Biochemist: Our target is a bacterial type II toxin-antitoxin toxin of the RelE/ParE family, and the surface in question is a pair of helices with an adjoining strand. A helical, 68-residue minibinder covers it.

The target sequence is: MARVVRRRPQARIDLAEYAIFIARENPDAAEKFLNAAQATFQTLLAMPGMGSLCHFSNPELQGIRRWAIKGFDKYLIFYQPIDDGIEVVRIIHASRDIEKIFEAQE

The starting binder is: MSEEAYRLLELIKRLFEEAGVPSETIEELMKEFEEAIERKDLENFSDSIIRRAFSIVRKFREEIKKNR

Structural biologist: The binder's first and third helices lie across that surface, where hydrophobic side chains sit among charged ones. All the structures and binding effects here are computed, not measured, and may be mistaken.

Biochemist: Does A19Q/S46F in the binder leave predicted binding unchanged?

Structural biologist: Yes, roughly, so the starting design remains the current lead. In helix 1, Q19 adds a hydrogen bond to the backbone of target R24. In helix 3, S46 only grazes target R12, whereas F46 lies against R12 and I13. Binder E43 loses its hold on R12, however, which may offset the gains.

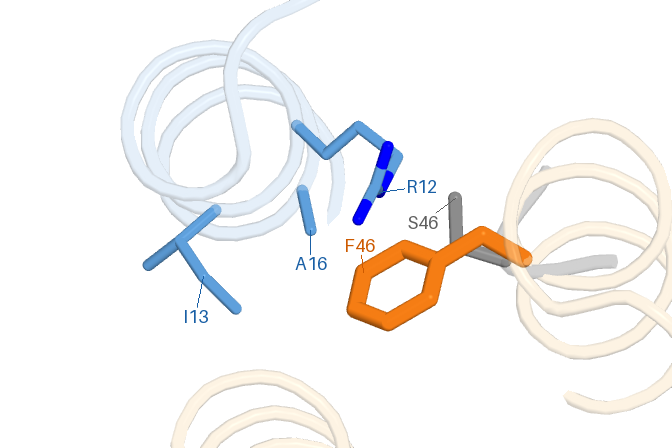
S46F beside target R12, I13 and A16, with the old side chain gray, the new one orange and target residues blue. These views use one predicted model apiece and draw its polar contacts as dashes; the text counts only contacts that most of the models share.

Biochemist: With S46F/D47F, does the binder attach better?

Structural biologist: Yes, it is predicted to attach better, and this mutant becomes the current lead. F46 now rests on target R12, L15 and A16. Its neighbor trades a salt bridge to target R7 for a ring touching target R7, L15, L34 and Q38. Covering those leucines probably repays the lost charge pair. The previous mutant points toward F47, but neither replacement appears alone.

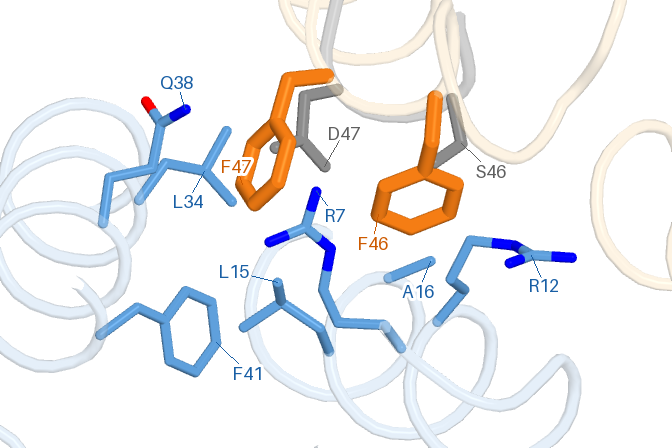
D47F and S46F with target R7, R12, L15, A16, L34, Q38 and F41.

Biochemist: Does F47T/V57Y bind more or less avidly than the current lead?

Structural biologist: Far less avidly, by prediction, and no reliable bound arrangement emerges. Threonine is probably too short to cover target L15 and L34. Tyrosine also adds bulk in helix 3 where V57 just brushes target P27, so either could be responsible.

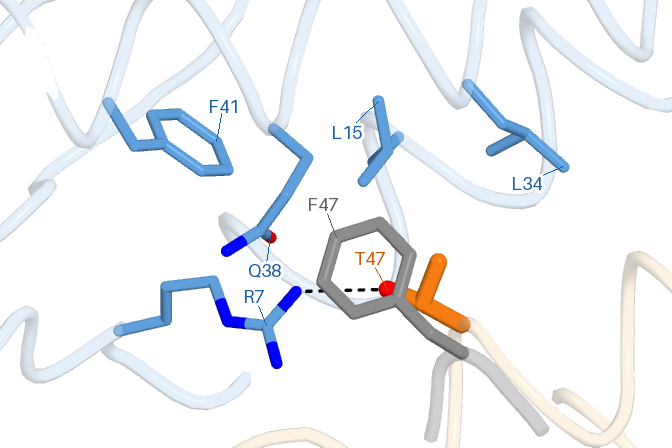
F47T with target R7, L15, L34, Q38 and F41.

Biochemist: Does F46Y/R58L leave binding as it is?

Structural biologist: No, predicted binding falls sharply. Y46 hydrogen-bonds to the backbone of target R12 and I13 but gives up target L15. Farther along helix 3, L58 touches target P27 in place of arginine's salt bridge to target D28. The new contacts apparently cannot make up for the old.

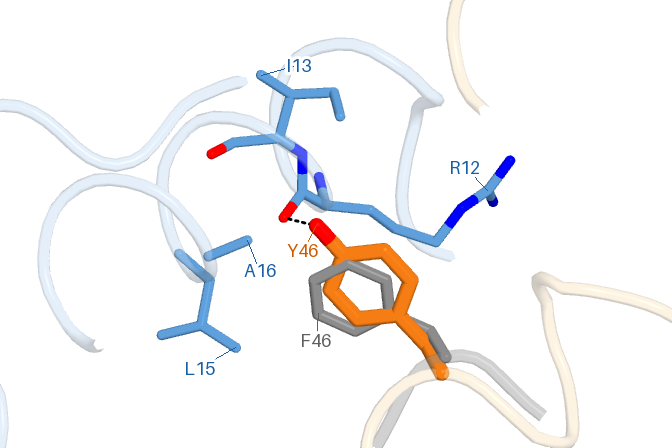
F46Y with target R12, I13, L15 and A16.

Biochemist: Is attachment better after F46K/R52Q?

Structural biologist: No, it is expected to be much weaker. Lysine keeps none of the ring's contacts with target R12, L15 and A16, and its positive charge may be unwelcome near R12. Several helix 1 contacts go too. Binder position 52 makes no lasting contact with either side chain, so suspicion falls mainly on F46K.

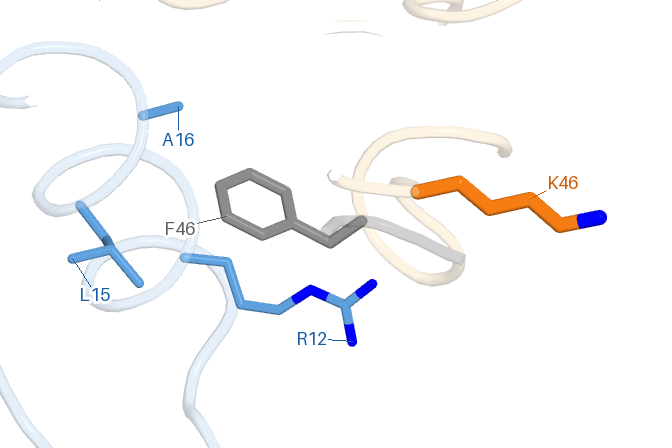
F46K with target R12, L15 and A16.

Biochemist: Is F47E/R51T more avid or less?

Structural biologist: Far less avid in the prediction, which cannot place the binder with confidence. Glutamate brings charge to where F47 covers the target's leucines. In the same helix, R51 lies along target E31 and L34, pairs with E31, and hydrogen-bonds to N35 and Q38. Threonine probably lacks that reach.

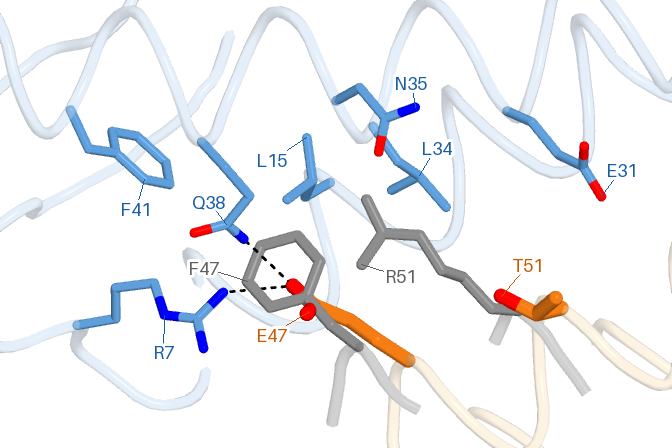
F47E and R51T with target R7, L15, E31, L34, N35, Q38 and F41.

Biochemist: Does binding stay the same with L11F/R51Q?

Structural biologist: No, computed binding drops a long way. Of arginine's contacts, Q51 keeps only the hydrogen bond to target N35. In helix 1, L11 sits against target A16 and E17, while the larger F11 leaves A16 and meets I13, E17 and I20. Lost coverage at 51 is a plausible cause, though the ring at 11 may contribute.

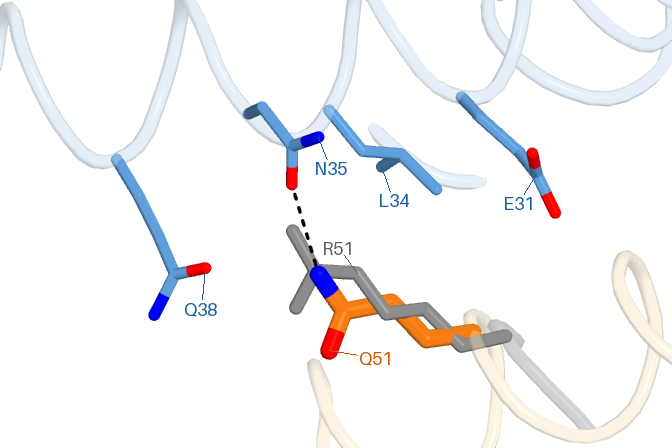
R51Q with target E31, L34, N35 and Q38.

Biochemist: Does E18Q/R61M attach any better?

Structural biologist: No, it is predicted to attach about as before, and the current lead stays. In helix 1, Q18 loses the salt bridge to target R24 but still leans on it. Late in helix 3, M61 touches target P27 as arginine does. Neither binder charge seems essential.

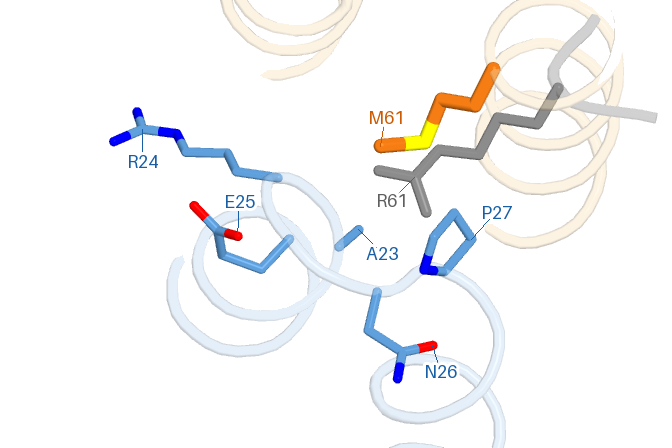
R61M with target A23, R24, E25, N26 and P27.

Biochemist: How avidly does F46M/F54Y bind beside the current lead?

Structural biologist: Far less avidly, the prediction says, with no trustworthy placement. Binder F54 nestles between the target helices, among A19, I20, A23, A30 and L34, where an added hydroxyl may find neither room nor a partner. Methionine also removes the flat ring at 46, and the two effects cannot be separated.

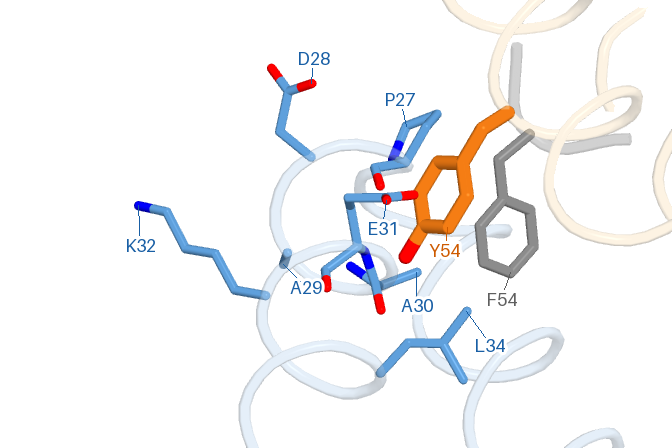
F54Y, with the mutant laid onto the earlier design's pose, beside target P27, D28, A29, A30, E31, K32 and L34.

Biochemist: Does I12H/R51M leave binding unchanged?

Structural biologist: No, predicted binding is much poorer, and the complex is again uncertain. Methionine has length but cannot reproduce R51's polar bonds to target E31, N35 and Q38. Binder I12 hardly reaches target I20, so histidine there might instead disturb how helix 1 sits within the binder.

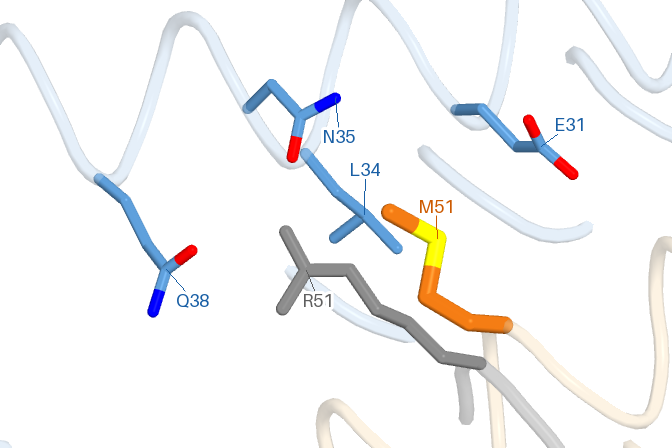
R51M with target E31, L34, N35 and Q38.

Biochemist: Does the binder hold on better with L15P/R58H?

Structural biologist: No, it is modelled to hold less well. Binder L15 touches target I20 and A23, while proline keeps only I20 and tends to distort a helix. H58 loses the salt bridge to target D28 and finds nothing in its place.

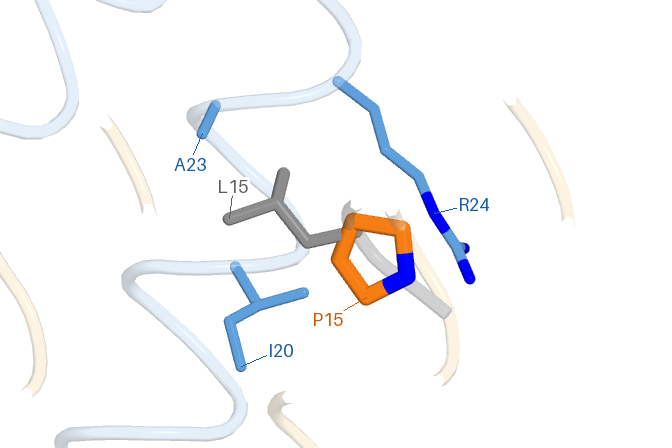
L15P with target I20, A23 and R24.

Biochemist: Is E4Y/E43K the more avid binder or the less?

Structural biologist: Much the less avid, as computed. Early in helix 1, E4 pairs with target R12 and touches P9 and I13, but tyrosine retains only I13. In helix 3, K43 loses glutamate's salt bridge to target R6 and lies against R12. Removing both acids and adding a base probably suits this arginine-rich edge badly.

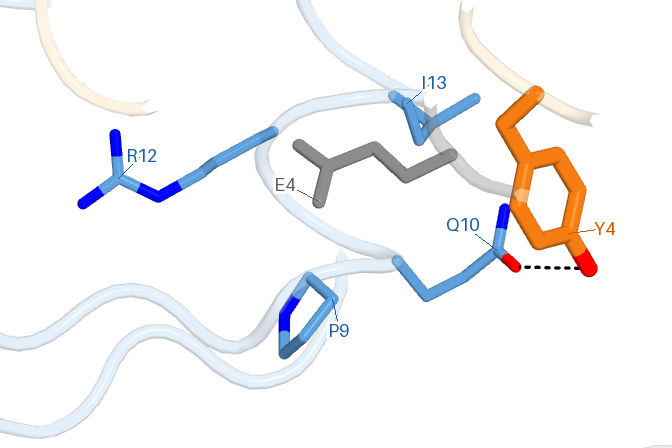
E4Y with target P9, Q10, R12 and I13.

Biochemist: Is binding unaffected by F47H/R61Q?

Structural biologist: No, it is predicted to fall steeply. H47 touches target L15 and hydrogen-bonds to Q38, but no longer reaches target R7 or L34. Q61 nearly loses target P27. A smaller, more polar ring at 47 seems a poor cover for the leucines, although Q61 may share the blame.

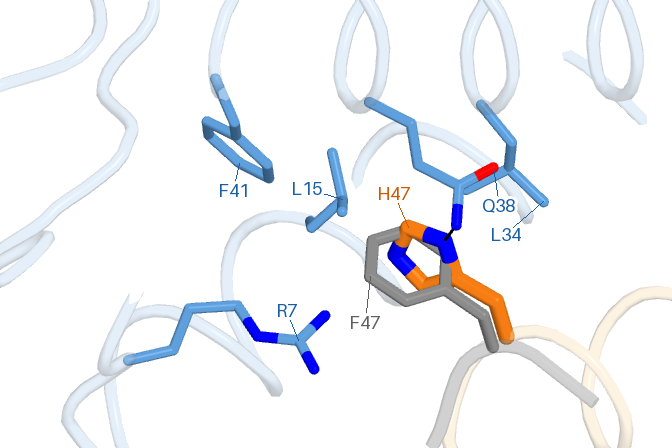
F47H with target R7, L15, L34, Q38 and F41.

Biochemist: Does E18S/R51Y improve attachment?

Structural biologist: Yes, predicted attachment improves, making this the current lead. Y51 preserves arginine's contact with target E31 and L34 and its hydrogen bonds to N35 and Q38. The salt bridge to E31 passes to binder R58. S18 largely lets go of target R24, which binder L15 now touches. I suspect the gain comes from a rigid ring that still makes polar bonds, but it is not isolated.

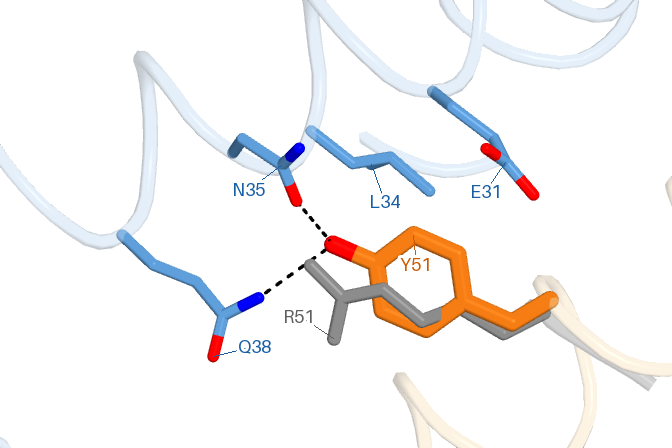
R51Y with target E31, L34, N35 and Q38.

Biochemist: Does A19Q/I50L bind more or less avidly?

Structural biologist: More avidly, by prediction, and it takes over as the current lead. In helix 3, L50 keeps isoleucine's contacts with target A16 and L34 and adds I20, suggesting a better-fitting shape. Q19 again reaches the backbone of target R24, which alanine does not. It brings no net gain in its earlier pairing, but may help here.

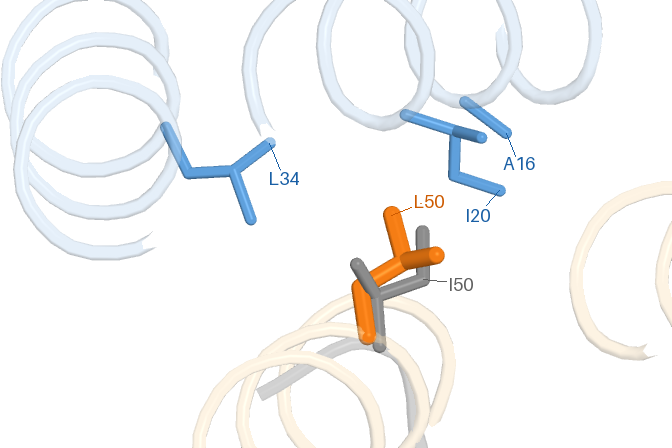
I50L with target A16, I20 and L34.

Biochemist: Does A36I/R68Q leave binding where it is?

Structural biologist: Yes, predicted binding is about the same, and neither replacement is kept. Binder position 36, in helix 2, and position 68, at the chain's end, make no persistent target contact before or after.

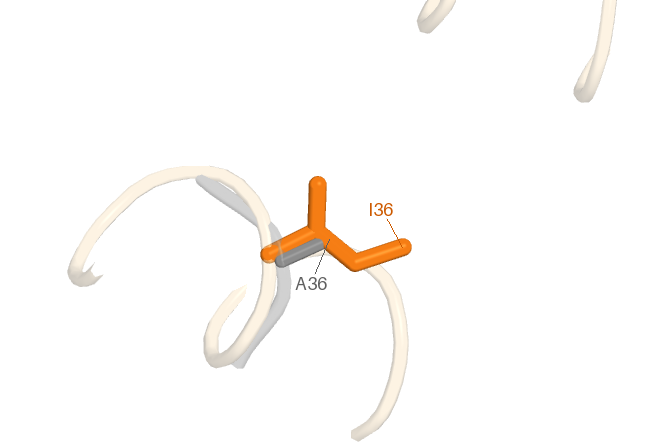
A36I, with no target residue close enough to be drawn.

Biochemist: And does E38N/R58K attach better?

Structural biologist: No, it is expected to attach about as before, so the current lead stands. K58 maintains the salt bridges to target D28 and E31 and also touches P27, so either base seems to serve. Binder position 38, in helix 2, stays clear of the target.

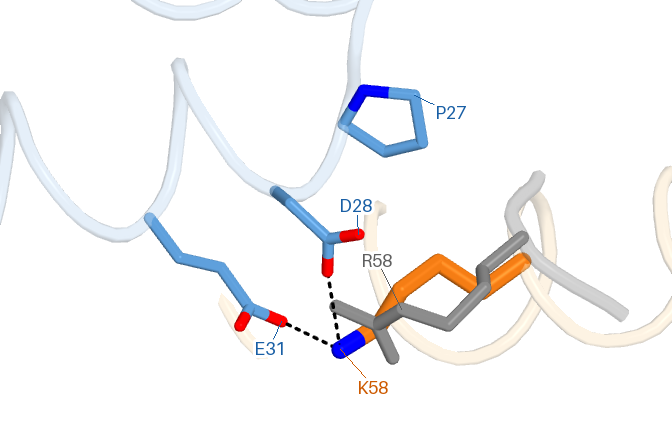
R58K with target P27, D28 and E31.

Biochemist: Which design comes out best overall?

Structural biologist: The one carrying E18S/A19Q/S46F/D47F/I50L/R51Y. It is predicted to bind far better than the start, with a confidently modelled interface.

Its sequence is: MSEEAYRLLELIKRLFESQGVPSETIEELMKEFEEAIERKDLENFFFSILYRAFSIVRKFREEIKKNR

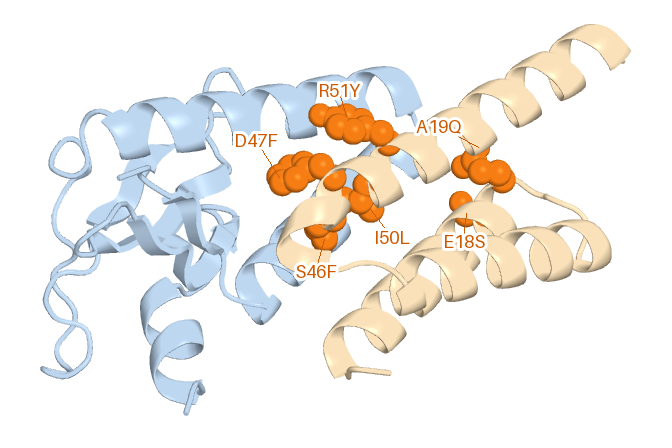
The whole final complex, with the target pale blue, the binder pale orange and side chains that differ from the start as orange spheres.

Biochemist: What does this target want from a binder?

Structural biologist: The predictions favor a hydrophobic face on binder helix 3, with F46, F47, L50 and F54 covering target L15, A16, I20 and L34. Beside it, binder position 51 seems to need both bulk and hydrogen bonding to target N35 and Q38, which tyrosine supplies. In helix 1, L11 and L15 extend the cover and Q19 reaches the target backbone.

Around the rim, they favor acids at binder 4 and 43 facing the target's arginines, and a base at 58 facing target D28 and E31. Binder positions 18 and 61 tolerate some change, and 36, 38 and 68 appear to matter little.

Since the replacements come in pairs, the cautions are inferences: avoid giving up phenylalanine at binder 46, 47 or 54, even for a similar ring, putting threonine, glutamine or methionine at 51, introducing proline into helix 1, or stripping the acids that face the arginine-rich edge.